The site on this DUF7684 domain-containing protein from Oxalobacteraceae posed a mixed chemical problem. Its helices and neighboring loops carried many acidic side chains, interspersed with methionine, tryptophan and aliphatic residues, so a binder had to cover nonpolar surface without leaving charges buried and unpaired.

Target sequence: MQKPSIRYLHLAPENELPVLEGLTAFKAIIMVEAEVPEMTRWDVSRWLVESGCKYALAWGDQCEAWRESIDDASLEATDYEDVPEDQQLMATAHEDEDLSEVFWFAKHRASHPALELAETLILHIADEPRREAIEAEFRDA

Starting antibody Fv: VH: QITLKESGPTLVKPTQTLTLTCTFSGFSLDTYFVSVSWIRQPPGKALEWLASIGRKDAKRYNPSLKSRLTVTKDTSKNQVVLTMTNMDPVDTATYYCARTTEHAADYWGQGTLVTVSS VL: DIQMTQSPSSLSTSVGDRVTITCRASQDISKFLAWYQQKPGKAPKLLIYDASKLQSGVASRFSGSGSGTDFTFTISSLQPEDVATYFCQQMDSFPPTFGQGTKLEIK

Modelled complex:
Amino acid sequence: MQKPSIRYLHLAPENELPVLEGLTAFKAIIMVEAEVPEMTRWDVSRWLVESGCKYALAWGDQCEAWRESIDDASLEATDYEDVPEDQQLMATAHEDEDLSEVFWFAKHRASHPALELAETLILHIADEPRREAIEAEFRDA
Amino acid sequence: QITLKESGPTLVKPTQTLTLTCTFSGFSLDTYFVSVSWIRQPPGKALEWLASIGRKDAKRYNPSLKSRLTVTKDTSKNQVVLTMTNMDPVDTATYYCARTTEHAADYWGQGTLVTVSS
Amino acid sequence: DIQMTQSPSSLSTSVGDRVTITCRASQDISKFLAWYQQKPGKAPKLLIYDASKLQSGVASRFSGSGSGTDFTFTISSLQPEDVATYFCQQMDSFPPTFGQGTKLEIK
Repeated sequence: MQKPSIRYLHLAPENELPVLEGLTAFKAIIMVEAEVPEMTRWDVSRWLVESGCKYALAWGDQCEAWRESIDDASLEATDYEDVPEDQQLMATAHEDEDLSEVFWFAKHRASHPALELAETLILHIADEPRREAIEAEFRDA
Repeated sequence: QITLKESGPTLVKPTQTLTLTCTFSGFSLDTYFVSVSWIRQPPGKALEWLASIGRKDAKRYNPSLKSRLTVTKDTSKNQVVLTMTNMDPVDTATYYCARTTEHAADYWGQGTLVTVSS
Repeated sequence: DIQMTQSPSSLSTSVGDRVTITCRASQDISKFLAWYQQKPGKAPKLLIYDASKLQSGVASRFSGSGSGTDFTFTISSLQPEDVATYFCQQMDSFPPTFGQGTKLEIK
């Protein structure tokens, strides 16, 4: 049974990257509301790929740099080889879009050509969490 | 308690290959955002970052020295190994290994002076 | 590579004085700058990270500020044990790079 669900994760500067229990293939919305060093962006990108992210939507600060980093991490994970579509990661950057537009795009347009992705991770990179407001905005979009 | 200690030869001849081992304890390289880095300091000069290695053999090298450097790890022994080829007297320096996070090098070994001389 | 330039290169002052050292980056590094203390014959010791955050176990007389390209390190009241060389380091972009250092002495 495909039941759409979301998981919210707040990532602060004193980061720990958890094991994402119960996820095997998912969409990630990377909400960037704080600057991070290049090494941090790279490690988070590797973590997303390793965790099973198959569609990444970057929004906020440095969102094109995040898209590139996630794409590069995906290529590294497959040793820069051609792989079947169901092993490919798709990534988009959403510069100058309202968050509600990104949430709508994630729900209705961000489809993987080979996979049905029912799970969405909202990765909130910020000094402070805003879980309830963000989850509500995602559901209302 | 986090510790790191460098070991290896203190004198090498020009053109020889230097191999240094960092033995560490109190943390794991299987953790994101944590790596071991090699950093050197020529006498009286600025620190220079050489290489780092982290989770799943993620490696970075100083571009100016990349052709001469190799870093590897043995997680079962809590060791990181630096190899630097074609040593020259200008490479005389104290060599440190350090734990590095996304914020800083927060724990350092005591360092080992390597002299490159005929 | 991002070049880090410290000023002054050396400083001699009295116990109890306020000490200010500056560090300038060749490009915007946000807040991702660390300060280290190095005593002769010893490894560097981390004092401050992310421009202004004090490392655990470091005395509160040490502080840092700044963002972008210009950063300041301050010792509010110099103590005899603070005689050392101080380095800044950027952690924004690889490779991390260090300033040339500021030697602090007590006259």

All structures and binding effects described here were computed estimates, and only experiments could confirm them. The prefixes H: and L: mark the binder's heavy and light chains, while target residues have no prefix. Numbering is sequential along each chain.

In the starting model, H:Tyr32 and H:Phe33 lay against the surface around Leu17 and Asp43, and H:Arg55 and H:Lys56 formed salt bridges with Glu50. The light chain met Glu14 and the stretch from Glu35 to Glu38. Each mutant was built from and compared with the reference, meaning the best design up to that point.

## Mutant 1: L:S93N

L:S93N put a larger amide in place of a CDR-L3 serine that only grazed Glu38. The mutant scored below the reference. It could not be placed reliably on the target, and the serine's marginal contact did not explain the loss.

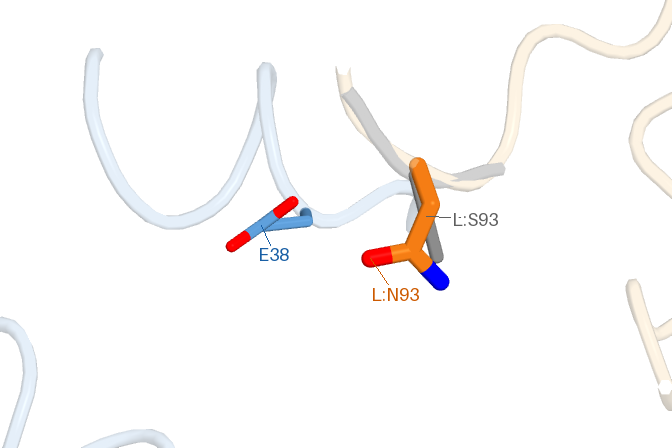
L:S93N beside Glu38, with the old side chain in gray, the new one in orange and target residues in blue. The close-ups each come from a single predicted structure, whose polar contacts are dashed; a bond that most other predictions lack is treated as absent in the text.

## Mutant 2: H:A58K/H:E102R

H:A58K/H:E102R introduced two positive charges. H:Ala58 had lightly touched Arg46, while H:Glu102 in CDR-H3 had rested against Thr40 and hydrogen-bonded to it. The pair came out behind in the prediction, with no dependable binding geometry. Repulsion between the lysine and Arg46 was plausible, but the two replacements could not be judged separately.

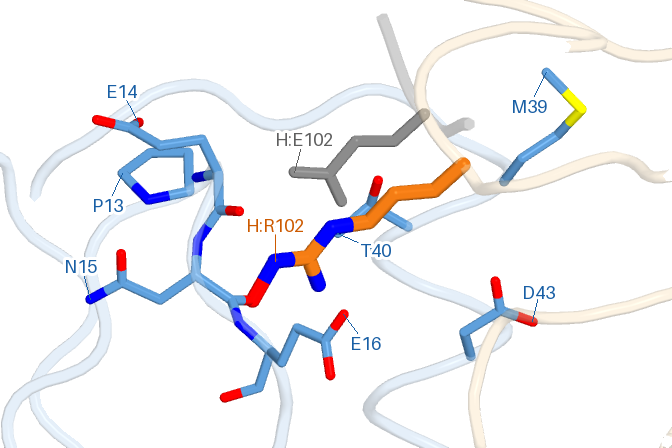
H:E102R with target residues Pro13 to Glu16, Met39, Thr40 and Asp43.

## Mutant 3: L:S30R/L:K53Y

L:S30R/L:K53Y altered two polar contacts, the hydrogen bond from L:Ser30 to Glu35 and the salt bridge from L:Lys53 to Glu14. This mutant scored below the reference, and its pose was uncertain. Giving up either interaction could have outweighed any attraction between the new arginine and the acidic surface.

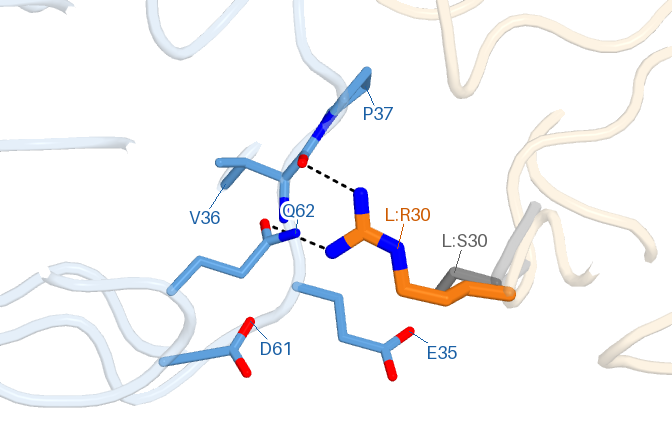
L:S30R near Glu35, Val36, Pro37, Asp61 and Gln62.

## Mutant 4: L:F32I

L:F32I replaced the CDR-L1 ring that covered Glu35, Val36 and Pro37. The prediction put it behind the reference and gave no reliable pose. Since isoleucine is also hydrophobic, shape probably mattered: a flat ring can lie along proline and backbone in a way that a branched chain cannot.

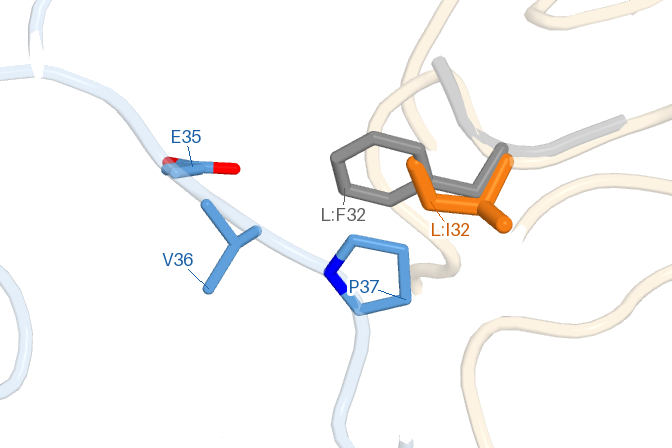
L:F32I overlaid on the reference pose beside Glu35, Val36 and Pro37.

## Mutant 5: H:R60M

H:R60M removed the charge from a CDR-H2 position in faint contact with Glu38 and Trp42. It scored far above the starting design and became the reference.

The methionine itself only brushed Met39. Elsewhere, H:Tyr32 gained packing against Arg46, and H:Glu102 lost its packing on Thr40. A neutral side chain may have been easier to accommodate near Met39, although these modest changes did not account for so large a gain.

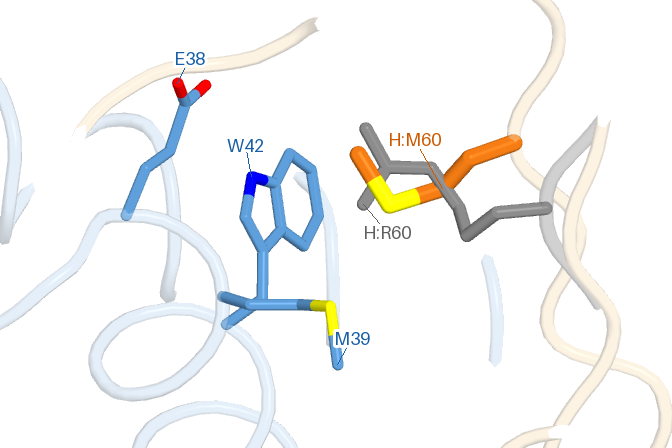
H:R60M with Glu38, Met39 and Trp42.

## Mutant 6: H:Y32H/L:F32P

H:Y32H/L:F32P changed an aromatic residue in each chain. H:Tyr32 had contacted Leu17, Asp43, Arg46 and Trp47 and hydrogen-bonded to Glu50, while L:Phe32 had covered Glu35 to Pro37. The mutant came out far behind in the prediction, without a trustworthy pose. Histidine offers less nonpolar surface and a shorter reach, and proline constrains the backbone, so either could have contributed.

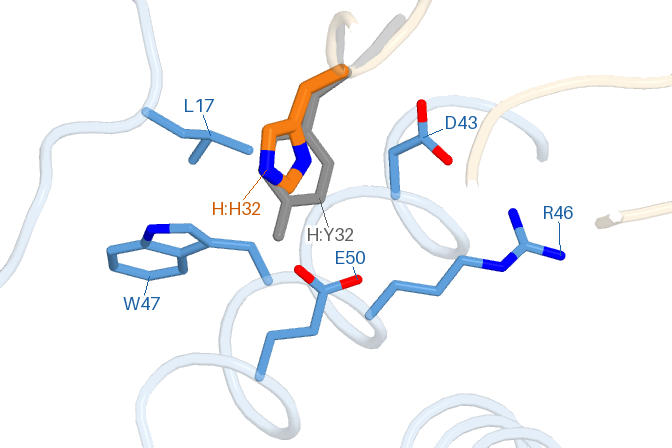
H:Y32H overlaid on the reference pose among Leu17, Asp43, Arg46, Trp47 and Glu50.

## Mutant 7: H:G54F

H:G54F added a ring in CDR-H2, where glycine had made no consistent contact with the target. The mutant scored above the reference, and the replacement was carried forward.

H:Phe54 settled against Met39 and Trp42. Alongside this, H:Arg55 gained a backbone hydrogen bond with Arg46, H:Met60 reached Trp42, and L:Met91 met Met39. The ring probably filled an empty space over the nonpolar part of the helix.

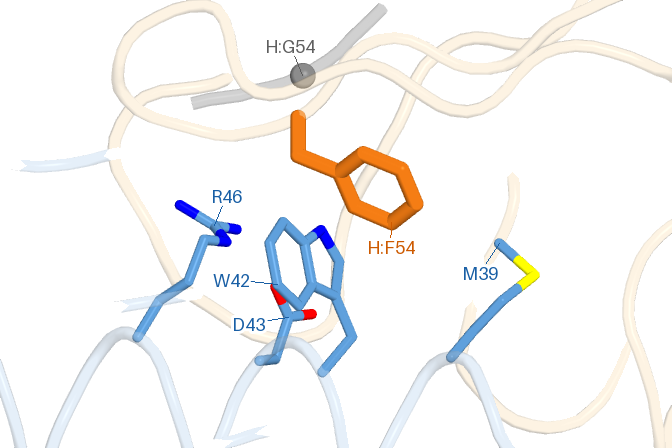
H:G54F facing Met39, Trp42, Asp43 and Arg46.

## Mutant 8: H:F54W/L:F94L

H:F54W/L:F94L enlarged the ring that lay on Met39 and Trp42 and removed another in CDR-L3, where L:Phe94 had touched Met39 and made a backbone hydrogen bond to Glu38. The combination scored far below the reference.

H:Trp54 retained Met39 but lost Trp42, and the contacts of H:Tyr32 and H:Arg55 with Arg46 disappeared. L:Leu94 kept the old interactions and added packing on Glu38. The indole may have been too bulky, though the leucine could have shared the cost.

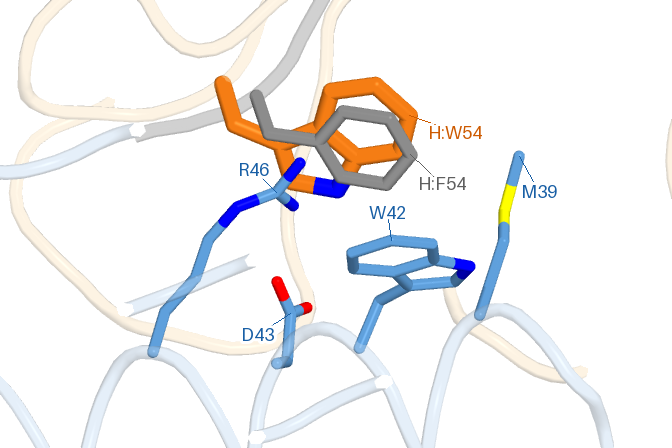
H:F54W beside Met39, Trp42, Asp43 and Arg46.

## Mutant 9: H:F54K

H:F54K exchanged the ring on Met39 and Trp42 for a flexible, positively charged chain. It came out behind in the prediction.

The lysine turned to Asp43 and formed a salt bridge. Other binder residues picked up contacts with Met39 and Trp42, but H:Arg55 and H:Ala58 lost theirs with Arg46. An ion pair must pay for shedding water, and this one apparently could not make up for the ring's packing.

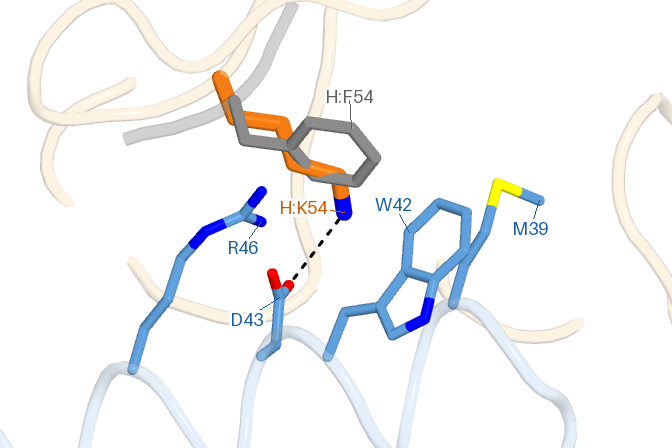
H:F54K with Met39, Trp42, Asp43 and Arg46.

## Mutant 10: H:M60R/H:E102S/L:Y49V

H:M60R/H:E102S/L:Y49V restored arginine where methionine had come to touch Glu38 and Trp42, shortened the residue hydrogen-bonded to Thr40, and replaced a framework tyrosine that had no lasting target contact. The mutant came out ahead in the prediction, and all three replacements entered the reference.

H:Ser102 fitted against Met39 and Thr40, hydrogen-bonding to both the side chain and the backbone of Thr40. H:Arg60 lay on Trp42, close to the like charge of Arg46, while L:Val49 stayed out of contact. A small neutral donor plausibly suited this acidic target better than glutamate, but its share was not isolated. The result also showed that methionine at H:60 was dispensable in this combination.

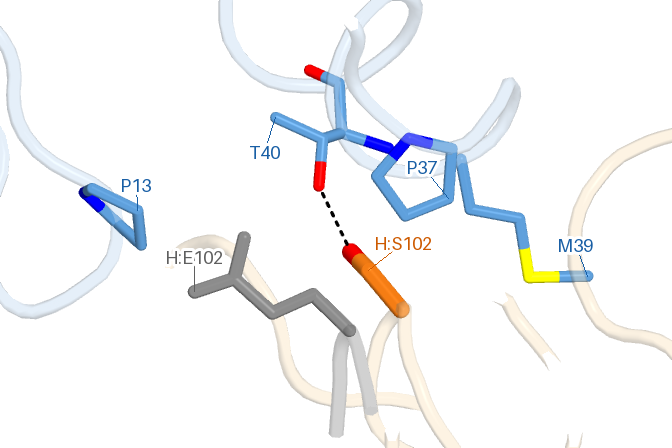
H:E102S among Pro13, Pro37, Met39 and Thr40.

## Mutant 11: H:F54Y/H:A58D

H:F54Y/H:A58D added a hydroxyl to the ring on Trp42 and a carboxylate to the residue touching Arg46. Together they scored far below the reference.

H:Tyr54 lost Trp42 and merely skimmed Met39 and Asp43. H:Asp58 formed a salt bridge with Arg46 but also approached Glu76. A poorly accommodated hydroxyl, repulsion between the acids, or both could have outweighed the new ion pair.

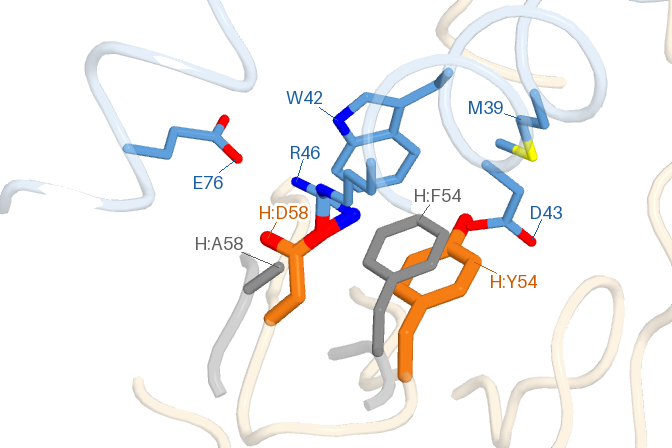
H:F54Y/H:A58D with Met39, Trp42, Asp43, Arg46 and Glu76.

## Mutant 12: L:M91H

L:M91H placed a polar ring where methionine had loosely bordered Pro37, Glu38 and Met39. In the prediction, it fell behind the reference.

The histidine only grazed Pro37. H:Ser102 lost its packing on Met39 and a hydrogen bond to Thr40, and H:Lys56 lost packing on Glu50. This suggested that the flexible methionine had helped the heavy chain seat properly despite making little contact itself.

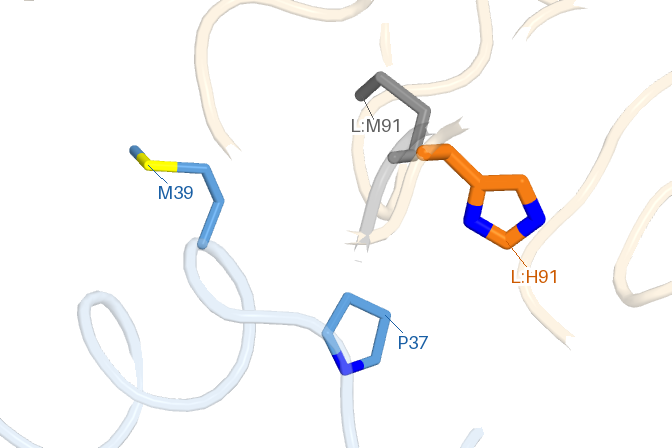
L:M91H beside Pro37 and Met39.

## Mutant 13: H:F33T/H:F54D/H:R60S

H:F33T/H:F54D/H:R60S substituted small polar residues for three large ones. H:Phe33 had contacted Leu17, Thr40, Asp43 and Val44, with a backbone hydrogen bond to Asp43, and the other two had rested on Trp42. The mutant scored far below the reference and had no well-defined pose. Stripping away so much packing was the likely cause, though no single replacement could be blamed.

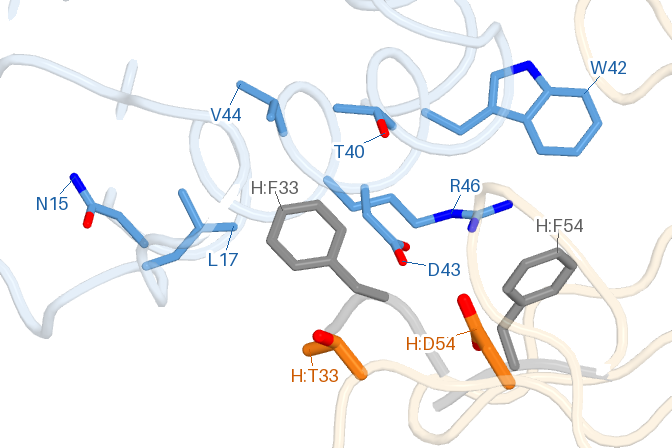
H:F33T/H:F54D overlaid on the reference pose near Leu17, Thr40, Trp42, Asp43 and Val44.

## Mutant 14: H:S35I/L:D92N

H:S35I/L:D92N changed a CDR-H1 serine with no regular target contact and a CDR-L3 aspartate whose backbone hydrogen-bonded to that of Glu38. The pair scored above the reference and took its place.

H:Ile35 just reached Met39, and L:Asn92 preserved the backbone bond. H:Arg60 gained a salt bridge with Asp72, while L:Met91 regained packing on Met39. Removing a negative charge near Glu38 and adding nonpolar bulk near Met39 were both reasonable explanations, but neither was tested alone.

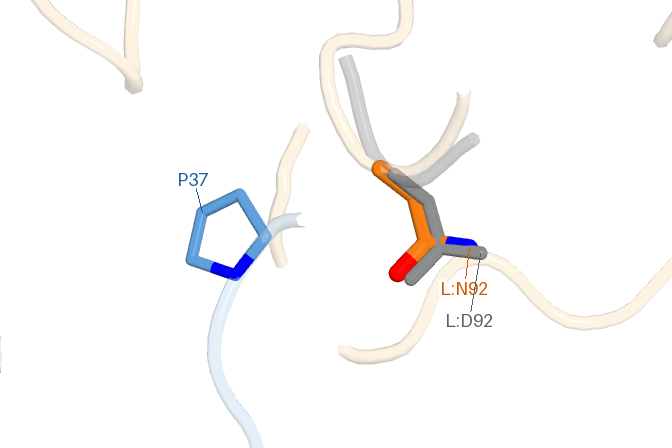
L:D92N next to Pro37.

## Mutant 15: L:F94I

L:F94I replaced a residue that now lay against both Met39 and Trp42 and made a backbone hydrogen bond to Glu38. The mutant came out behind in the prediction.

Isoleucine kept that bond and packed against Glu38 and Met39, but it missed Trp42. H:Phe54 shifted from Arg46 to Asp43, and H:Arg60 lost its bridge to Asp72. The ring's longer reach toward Trp42 probably made the difference.

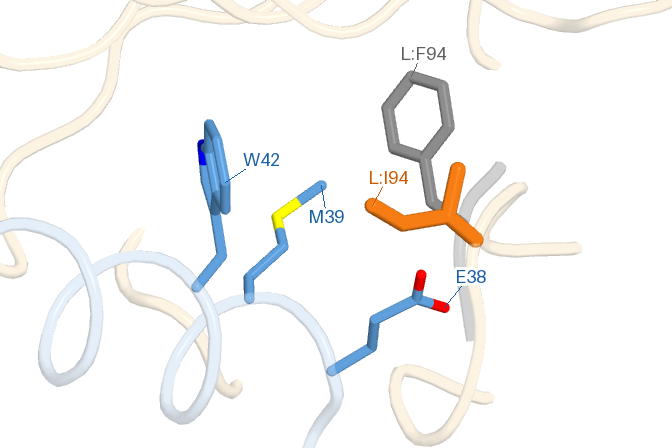
L:F94I with Glu38, Met39 and Trp42.

## Mutant 16: H:F54L

H:F54L put a smaller hydrophobic side chain where the ring spanned Met39, Trp42 and Arg46. It scored below the reference.

Leucine held only Trp42. H:Arg55 gained a backbone hydrogen bond with Arg46, but H:Tyr32 lost its Arg46 contact and H:Arg60 its bridge to Asp72. Hydrophobicity alone seemed insufficient without the breadth of the phenyl ring.

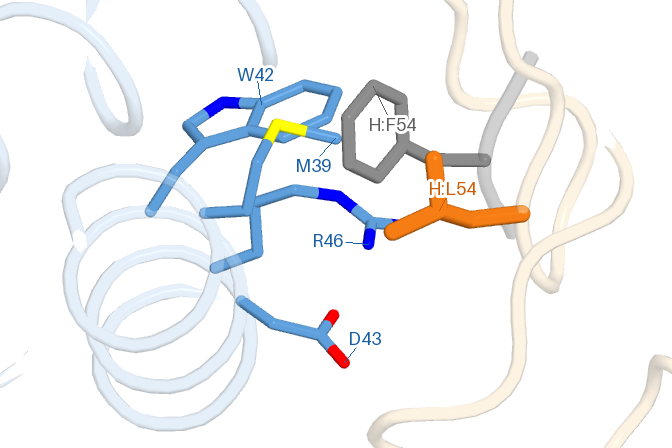
H:F54L facing Met39, Trp42, Asp43 and Arg46.

## Mutant 17: H:Y32L

H:Y32L removed the phenol that contacted Leu17, Asp43, Arg46 and Trp47 and hydrogen-bonded to Glu50. The prediction left this mutant far behind the reference.

Leucine kept Leu17 and Trp47 but lost the charged partners. Contacts rearranged elsewhere, including a new salt bridge from H:Arg55 to Asp43, without offsetting the loss. Tyrosine likely suited this mixed surface because it supplied both a broad ring and a polar tip.

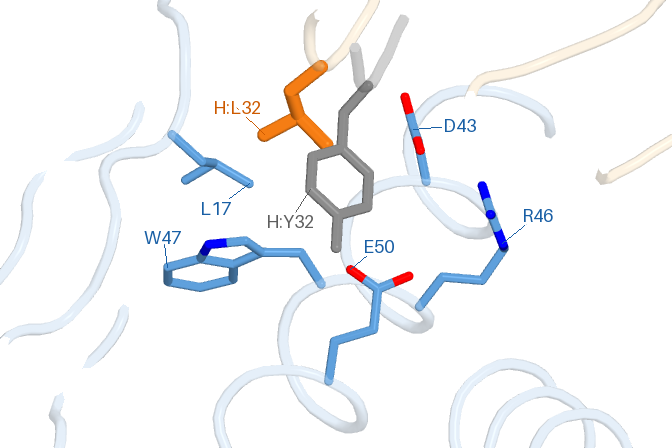
H:Y32L among Leu17, Asp43, Arg46, Trp47 and Glu50.

## What the predictions favored

The best design overall was mutant 14, which scored far above the start and had a confidently predicted interface. It carried H:S35I/H:G54F/H:E102S/L:Y49V/L:D92N, with H:60 back at its original arginine.

Final Fv: VH: QITLKESGPTLVKPTQTLTLTCTFSGFSLDTYFVIVSWIRQPPGKALEWLASIFRKDAKRYNPSLKSRLTVTKDTSKNQVVLTMTNMDPVDTATYYCARTTSHAADYWGQGTLVTVSS VL: DIQMTQSPSSLSTSVGDRVTITCRASQDISKFLAWYQQKPGKAPKLLIVDASKLQSGVASRFSGSGSGTDFTFTISSLQPEDVATYFCQQMNSFPPTFGQGTKLEIK

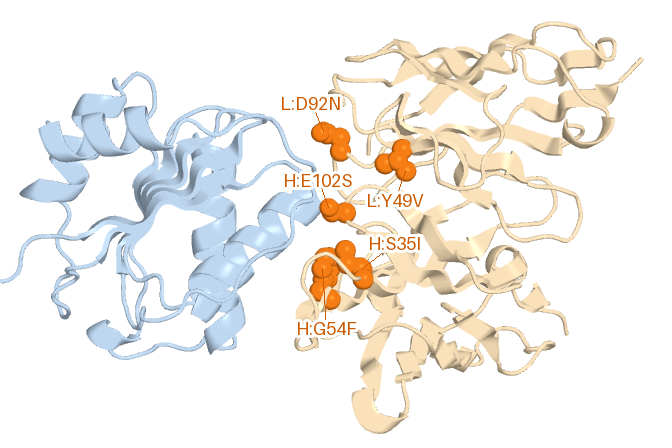
The final complex, with the target in pale blue, the binder in pale orange and side chains that differ from the start as orange spheres.

The predictions favored aromatic side chains matched to particular patches: H:Tyr32 across Leu17 and Trp47 with a hydrogen bond to Glu50, H:Phe54 and L:Phe94 on Met39 and Trp42, and L:Phe32 along Glu35 to Pro37. An aliphatic replacement at each scored below its reference, most severely at H:32. At H:54, phenylalanine came out ahead of glycine, lysine and leucine directly, whereas tryptophan, tyrosine and aspartate appeared only in combinations that fell far behind. H:Phe33 also packed broadly, though it was never varied alone.

Around these rings, the favored design kept methionine at L:91, positive H:Arg55 and H:Lys56 against Glu50, and backbone hydrogen bonds from CDR-L3 to Glu38. Small neutral H:Ser102, uncharged L:Asn92 and nonpolar H:Ile35 were supported only as parts of combinations. The choice at H:60 remained open, since methionine scored far above arginine early on, yet arginine paired with Asp72 and Glu76 in the final model.

The predictions argued against trading ring packing for charge. Even on this acidic target, a new salt bridge did not rescue a design that had given up a well-fitted aromatic contact.